# Mutating a nanobody against a Succinimonas YqcC family protein

The target was a YqcC family protein from Succinimonas, possibly one domain of it.

Target sequence: MSSFKELETILSEMENELKNLGLWDVPEPATEAFKSESPFYLDTMSFNEWLHYVLIRRLRDVIAASGKLPGKVRIFPYAYEYYNEDRSRYMGLLRSIHRLDSFFERTAAAS

Starting nanobody: QVKLQQSGGGLVQPGGSLRLSCAASESNLLLYNPGWYRQAPGNQRELVATIYVEGNTDYADSVKGRFTISRDNAKNTVYLQMNNLEPGDTAVYYCNLRDVILGGPEKRYWGQGTQVTVSS

Computed backbone of the complex, before any changes:
């Protein structure tokens, strides 16, 4: 399985987990929200909005352009703490995010 | 990591034009919001223009209508077109890539700087 195909599979899993939580089919944030200089756009977006409209969208753009994949991804620790009061509900999503971090760890090591 | 190579500065008369380039290597421009900053002697570095991955742009009031930021993702390069240059535009110009997805807080990558001098 190519790295791009594996990445798209992980992103589709994340999308499905967000859909199962009712967190995918939400309005795109206003243009001003994308101007944030905070990590994960914390001051202007919820984490699910950032996952959908920043992370997944940009990674799919990289796949479509056959561009160089990022080599360093550390999203899972933040996600794990973000959902600390209801981790069991978010376990499927958290697992998919951990898969993403692991994918980039493996891809960076192979380069 | 990300390496930025700037080009395109120089000496120009008032009313002239210059195009600055900033080529990124070892990474993918789609993973950043690029920007241009400038610093004149004795002043703080100021934002000139930024372009967001979704295509929106911001400009300093002092350059609106005269400067245009753009990106070419295939060439992994960001540009600043500067028209109708004025002596007040004289400064060292820096390109900047801000990693907003995959890095730690406030990760920024700076080019080496390019002198622009507007003098009659």
């Amino acid at each position: 399985m190519s790295s791009f195909k594996e990445l798209e599979t992980i992103l589709s899993e994340m999308e499905n987990e967000l859909k199962n939580l009712g967190l995918w089919d939400v309005p795109e944030p206003a243009t001003e929200a994308f101007k944030s200089e905070s990590p994960f756009y914390l001051d202007t977006m919820s984490f699910n909005e950032w996952l959908h409209y920043v992370l997944i969208r940009r990674l799919r753009d990289v796949i479509a352009a056959s561009g160089k994949l990022p080599g360093k991804v550390r999203i899972f620790p933040y996600a794990y703490e973000y959902y600390n009061e209801d981790r069991s509900r978010y376990m499927g999503l958290l697992r998919s995010i951990h898969r993403l971090d692991s994918f980039f760890e493996r891809t960076a090591a192979a380069s | 990591q990300v390496k930025l190579q700037q080009s395109g500065g120089g000496l120009v008369q008032p009313g002239g034009s210059l195009r600055l380039s900033c080529a990124a290597s070892e990474s993918n421009l789609l993973l950043y919001n690029p920007g241009w900053y400038r610093q004149a002697p004795g002043n703080q570095r100021e934002l000139v223009a930024t372009i967001y991955v979704e295509g929106n742009t911001d400009y300093a009031d002092s350059v609106k209508g005269r400067f245009t930021i753009s990106r070419d993702n295939a060439k992994n390069t960001v540009y600043l077109q500067m028209n109708n240059l004025e002596p007040g535009d004289t400064a060292v110009y820096y390109c900047n890539l801000r990693d907003v997805i995959l890095g730690g807080p406030e990760k920024r990558y700076w080019g080496q700087g390019t002198q622009v001098t507007v003098s009659s």

In the starting design, the binder's CDR1 loop lay against the target from Arg58 to Pro70. CDR2 met the target's Thr31, Phe34, Lys35 and Arg58, while CDR3 reached its Glu37, Arg58 and Val73. Numbering is sequential along each chain rather than by an antibody scheme.

All structures and effects on binding here are a model's estimates, not measurements. Each variant was compared with the parent sequence, the best design up to that point.

## 1. Position 98

Glutamate went in place of the binder's Arg98, which packed against the target's Glu37. Predicted binding was far weaker, with no reliable pose. The two acidic side chains probably repelled each other.

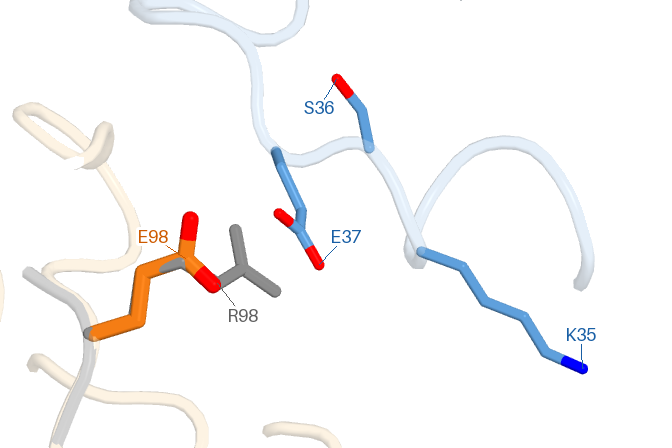
Glutamate (orange) in place of Arg98 (gray), overlaid on the parent's pose near target Lys35, Ser36 and Glu37 (blue). Here and below, any dashes link polar atoms that lie close in one sampled model; only those that persist from model to model count as bonds in the text.

## 2. Positions 52, 100 and 107

This variant had glutamate in place of Tyr52, tryptophan in place of Val100 and leucine in place of Lys107. Tyr52 had rested on target Lys35, Val100 had grazed target Tyr41, Trp50 and Arg58, and Lys107 had no lasting contact. The predicted loss was large. No dependable pose emerged to show which mutation was responsible.

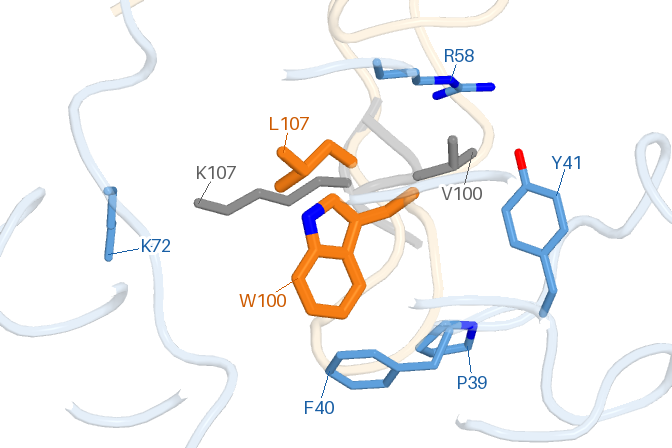
Tryptophan at 100 and leucine at 107, overlaid on the parent's pose near target Phe40, Tyr41 and Arg58.

## 3. Position 27

Glutamine replaced CDR1's Ser27, which brushed target Lys68. Predicted binding hardly moved, and the parent stayed. Glutamine only skimmed target Lys68 and Leu69, suggesting a peripheral position. The binder's Val100 gained packing on target Arg58, while its Glu26 lost a salt bridge to Lys68.

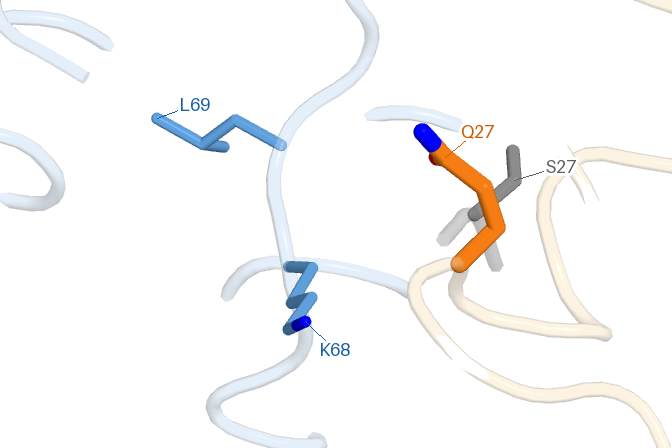
Glutamine in place of Ser27, beside target Lys68 and Leu69.

## 4. Positions 30, 54 and 102

Arginines replaced the binder's Leu30, Glu54 and Leu102. These had packed, respectively, on the target's Asp61 and Val62, its Phe34, and its Val73. By the model, the variant was much less likely to bind, and its placement was uncertain. Three added positive charges may have suited these largely nonpolar contacts poorly, though their effects could not be separated.

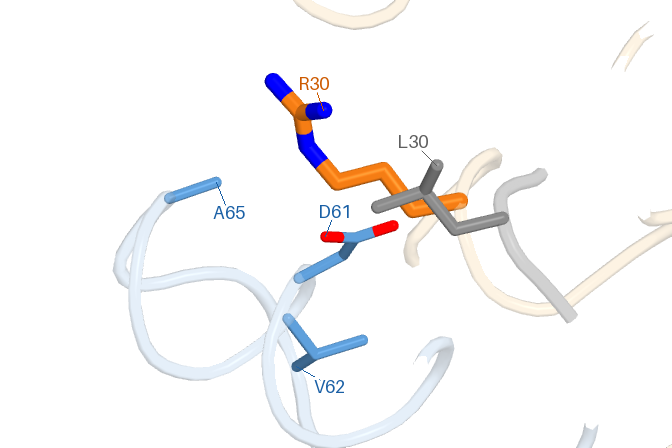
Arginine in place of Leu30, near target Asp61, Val62 and Ala65.

## 5. Position 105

Glycine went in place of CDR3's Pro105, which had no consistent target contact. There was no clear predicted change, so proline stayed. Glycine just reached target Glu37, and the binder's Glu26 lost its salt bridge to target Lys68. Proline's rigidity seemed dispensable here.

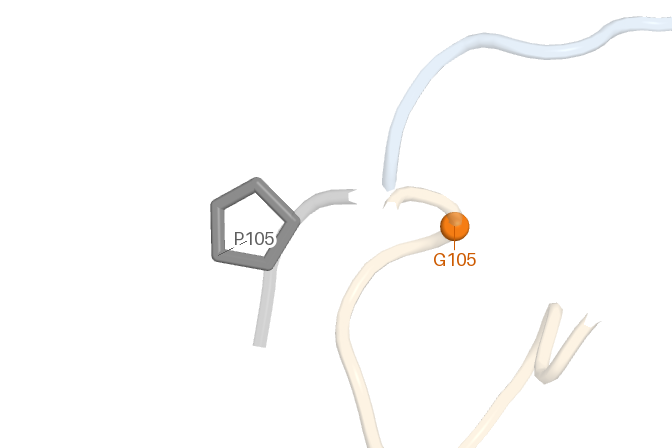
Glycine in place of Pro105, with the old binder overlaid on the new pose and no target residue close enough to draw.

## 6. Position 102

Threonine replaced CDR3's Leu102, which packed on target Val73. Predicted binding was stronger, and this variant became the parent sequence. Threonine only grazed target Phe40 and Lys72, so its contacts did not explain the gain.

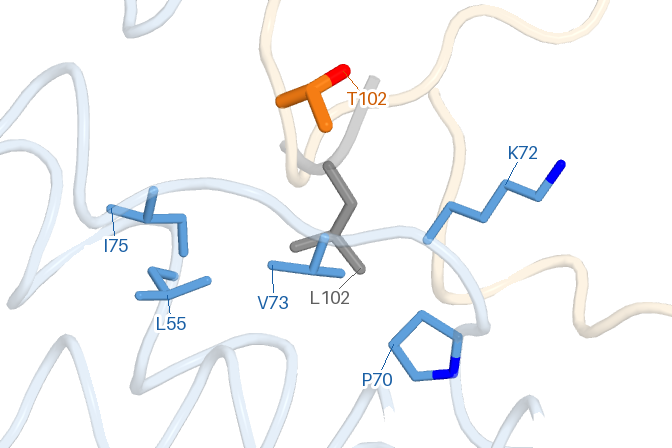
Threonine in place of Leu102, near target Pro70, Lys72 and Val73.

## 7. Positions 30, 31 and 101

The binder received phenylalanine in place of Leu30, arginine in place of Leu31 and valine in place of Ile101. Leu30 had packed on target Val62 and made a backbone hydrogen bond to target Arg58. Leu31 had covered target Pro70, and Ile101 target Leu55, Arg58 and Val73.

Predicted binding fell sharply, leaving no credible pose. Changing size or charge at three hydrophobic contacts together probably spoiled the fit.

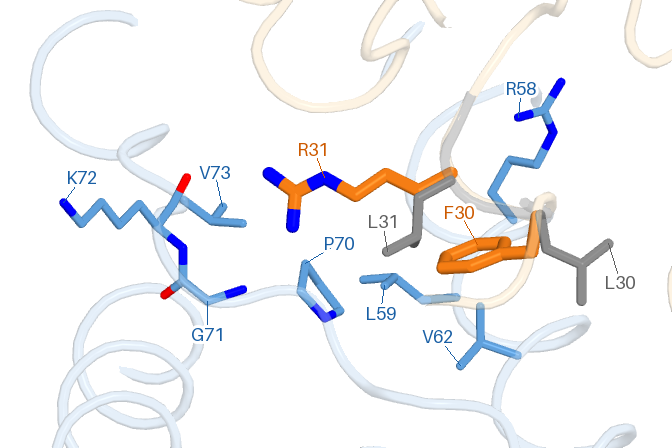
Phenylalanine at 30 and arginine at 31, overlaid on the parent's pose near target Arg58, Val62 and Pro70.

## 8. Position 101

Leucine replaced the binder's Ile101, which lay against target Leu55, Arg58 and Val73. The result was a predicted loss. Leucine kept Leu55 but traded the other two for target Leu59 and Pro70. Since these side chains are isomers, shape probably mattered beyond hydrophobicity.

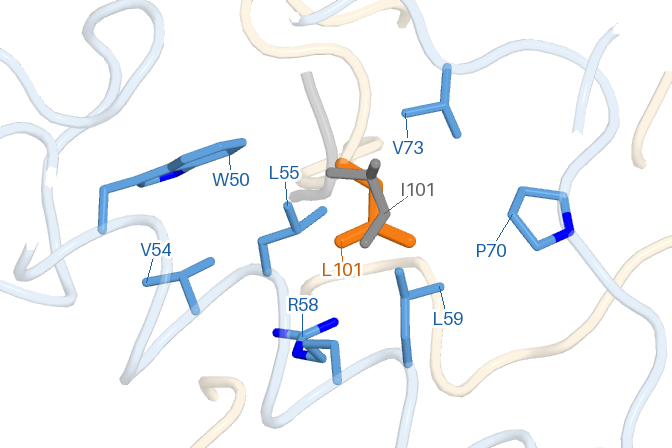
Leucine in place of Ile101, among target Leu55, Arg58, Leu59, Pro70 and Val73.

## 9. Positions 31, 53 and 108

This variant carried asparagine in place of Leu31, isoleucine in place of Val53 and glutamine in place of Arg108. Leu31 had packed on target Pro70, Val53 on target Phe34 and Arg58, and Arg108 had formed a salt bridge with target Glu37.

The model made binding far less likely and settled on no trustworthy pose. Losing both a hydrophobic contact and a charge pair was a plausible cause.

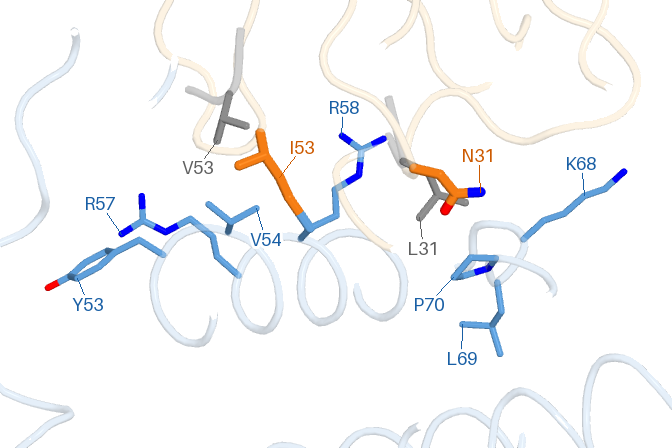
Isoleucine at 53 and asparagine at 31, near target Val54, Arg58 and Pro70.

## 10. Position 52

Serine went in place of CDR2's Tyr52, which leaned on target Lys35. Predicted binding weakened. Serine made no stable contact, probably being too short to cover the lysine's hydrocarbon stem. Elsewhere, the binder's Asn33 gained a hydrogen bond to target Tyr41, while its Leu30 lost the backbone bond to target Arg58.

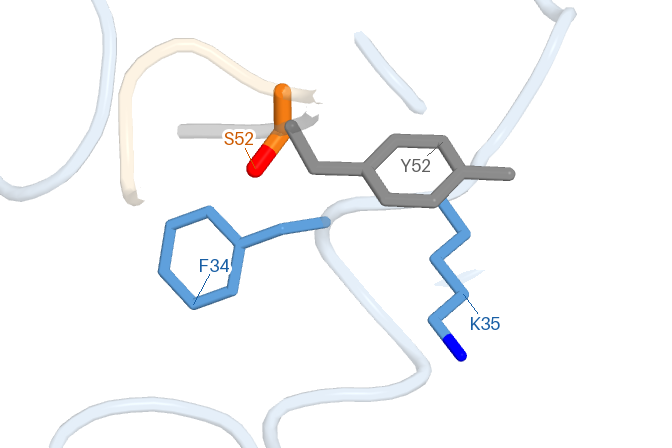
Serine in place of Tyr52, beside target Phe34 and Lys35.

## 11. Position 58

Tryptophan replaced the binder's Asp58, a salt-bridge partner of target Lys35. This variant was less likely to bind, by the model. Tryptophan scarcely met the lysine, and although the binder's Thr102 gained packing on target Val73, that apparently did not repay the lost charge pair.

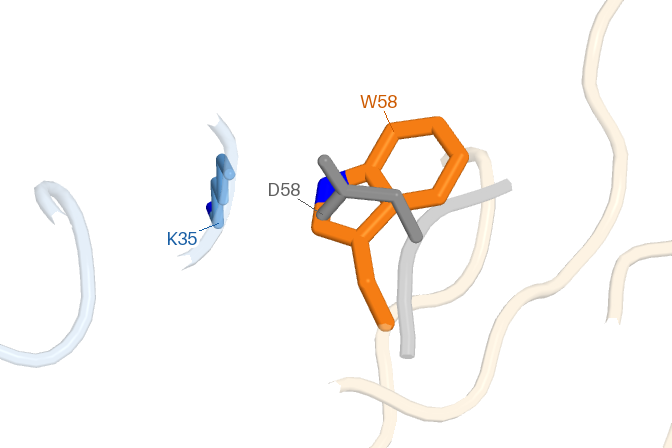
Tryptophan in place of the binder's Asp58, beside target Lys35.

## 12. Positions 56, 100 and 102

Serine went in place of Asn56, isoleucine in place of Val100 and arginine in place of Thr102. Asn56 had packed on target Thr31. Val100 had lightly touched target Tyr41, Trp50, Val54 and Arg58, and Thr102 target Phe40 and Lys72.

A predicted gain made this the new parent sequence. The binder's Arg102 hydrogen-bonded to the backbone of target Lys72, while Ser56 and Ile100 made only glancing contacts. Its Leu30 and Leu31 gained packing on target Arg58 and Val62, respectively. The new bond may have helped, but no mutation was tested alone.

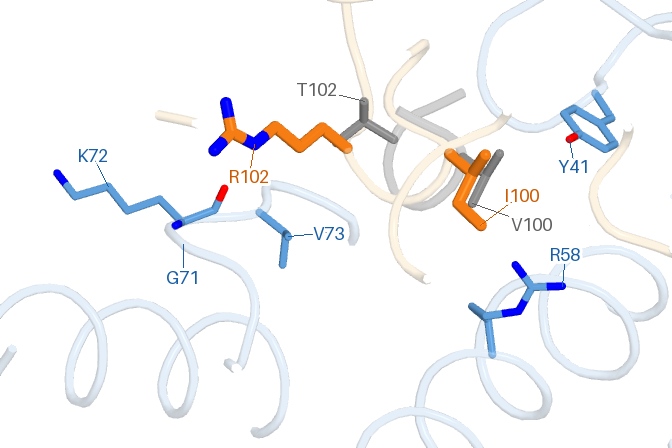
Isoleucine at 100 and arginine at 102, near target Tyr41, Arg58 and Lys72.

## 13. Positions 101, 103 and 106

CDR3 received phenylalanine in place of Ile101, proline in place of Gly103 and glycine in place of Glu106. Ile101 had packed on target Leu55 and Val73, Gly103 had brushed target Phe40 and Arg74, and Glu106 had skimmed target Glu37.

Predicted binding strengthened, and all three were carried forward. Phe101 spanned target Leu55, Arg58, Leu59 and Pro70, and Pro103 packed on target Pro39. Gly106 had no persistent contact, and the binder's Leu31 left target Val62. Broader packing, a stiffer loop and one less acid near Glu37 could each have contributed.

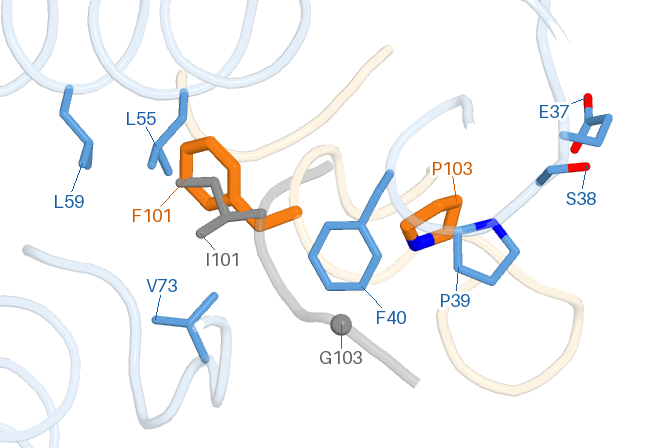
Phenylalanine at 101 and proline at 103, near target Pro39, Leu55 and Leu59.

## 14. Positions 32, 52 and 101

The mutations were arginine in place of Tyr32, leucine in place of Tyr52 and tryptophan in place of Phe101. Tyr32 had grazed target Arg58, Tyr52 had covered target Lys35, and Phe101 had packed on target Leu55, Arg58, Leu59 and Pro70.

A large predicted loss followed. Leu52 packed on target Phe34 and Lys35, Trp101 exchanged target Arg58 for Val73, and Arg32 just touched Arg58. The binder's Leu30 also lost its packing on Arg58. Although new hydrogen bonds formed to target Thr31 and Ser36, poorer packing and added positive charge around Arg58 may have outweighed them.

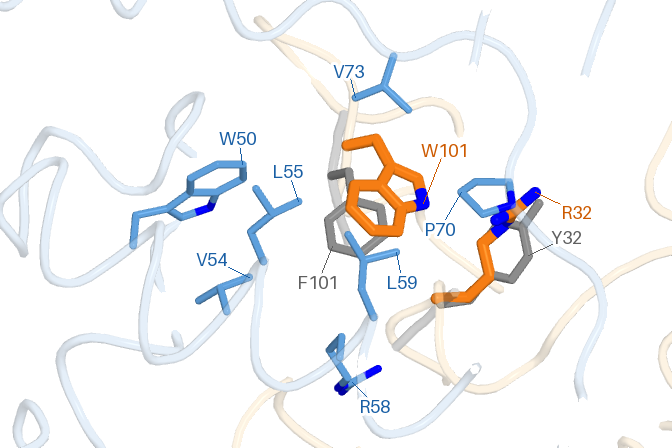
Tryptophan at 101 and arginine at 32, near target Leu55, Arg58 and Val73.

## 15. Positions 101, 102 and 103

Leucine replaced Phe101, isoleucine replaced Arg102 and alanine replaced Pro103. The old residues had engaged, respectively, the target's patch around Leu55, its Lys72 backbone and its Pro39. Binding was predicted to be weaker. Leu101 retained only target Pro70, Ile102 had no lasting partner, and Ala103 lay on target Phe40. Thinner packing and the missing hydrogen bond were likely contributors.

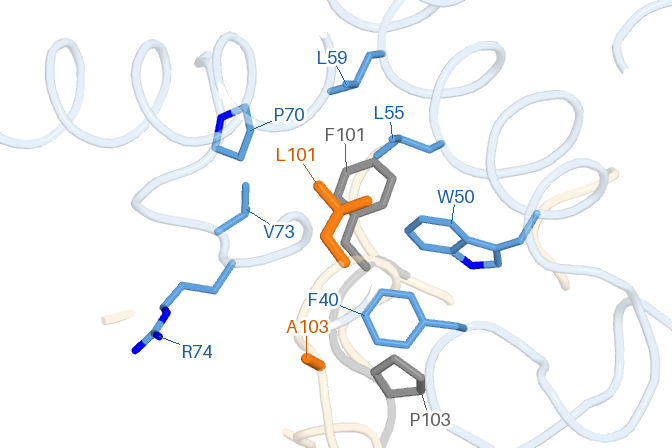
Leucine at 101 and alanine at 103, near target Phe40, Leu55 and Pro70.

## 16. Position 103

Leucine went in place of CDR3's Pro103, which rested on target Pro39. Predicted binding was essentially unchanged, and proline was kept. Leucine packed on target Phe40, Trp50 and Val73. The binder's Ile100 and Phe101 gained backbone hydrogen bonds to target Tyr41 and Trp50, and Phe101 traded target Pro70 for Val54. The loop apparently had two comparable arrangements.

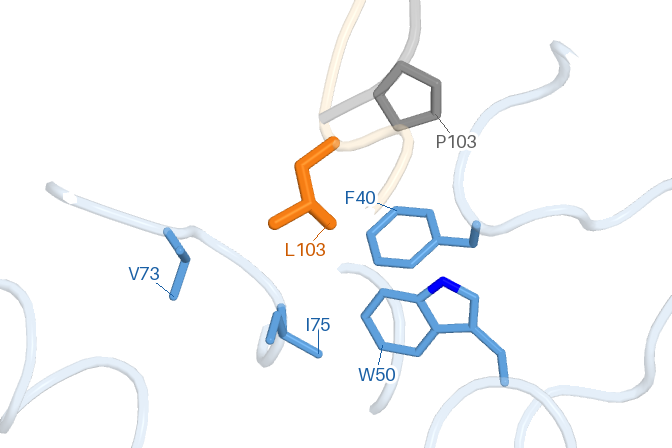
Leucine in place of Pro103, near target Phe40, Trp50 and Val73, with the old binder overlaid on the new pose.

## 17. Position 28

Tyrosine replaced CDR1's Asn28, which packed on target Lys68 and hydrogen-bonded to its backbone. The model indicated weaker binding. Tyrosine kept the packing but not the bond, and the binder's Glu26 lost its backbone bond to Lys68 too. The small amide probably anchored this edge better.

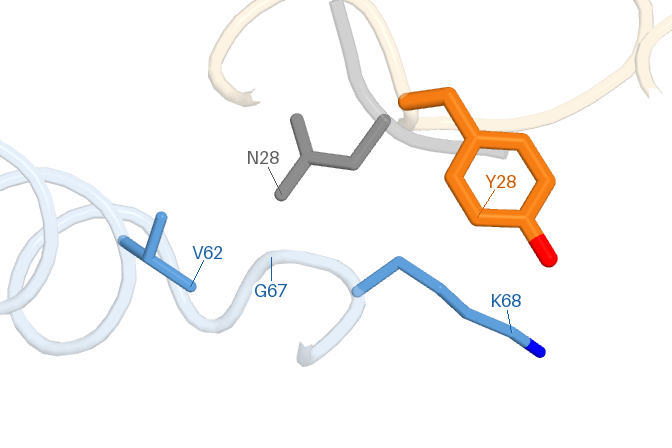
Tyrosine in place of Asn28, near target Val62, Gly67 and Lys68.

## What the target wants from a binder

Variant 13 was the best overall, with a confidently modelled interface and far stronger predicted binding than the start. It carried Ser56, Ile100, Phe101, Arg102, Pro103 and Gly106.

Final sequence: QVKLQQSGGGLVQPGGSLRLSCAASESNLLLYNPGWYRQAPGNQRELVATIYVEGSTDYADSVKGRFTISRDNAKNTVYLQMNNLEPGDTAVYYCNLRDIFRPGPGKRYWGQGTQVTVSS

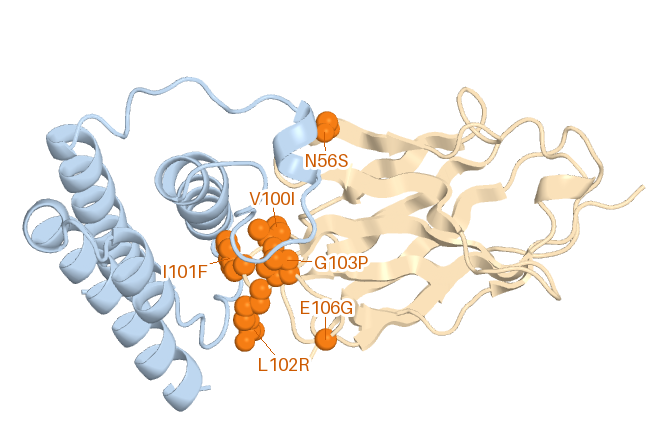
The final complex, with the target pale blue, the binder pale orange and side chains differing from the start as orange spheres.

The predictions favor hydrophobic binder residues around the target's Leu55, Arg58, Val62 and Pro70: leucines at 30 and 31, valine at 53, isoleucine at 100 and phenylalanine at 101, although the evidence came mostly from combined mutations. Position 103 accepted proline or leucine.

Around that core, they favor the binder's Arg98 and Arg108 facing target Glu37, and its Tyr52 and Asp58 at target Lys35. Hydrogen-bond donors, the binder's Asn28 and Arg102, suited the backbone of target Lys68 and Lys72.

On the same predictions, a binder should avoid an acid at 98, serine at 52, leucine at 101, bulky aromatics at 28 or 58, and changing several hydrophobic contacts at once.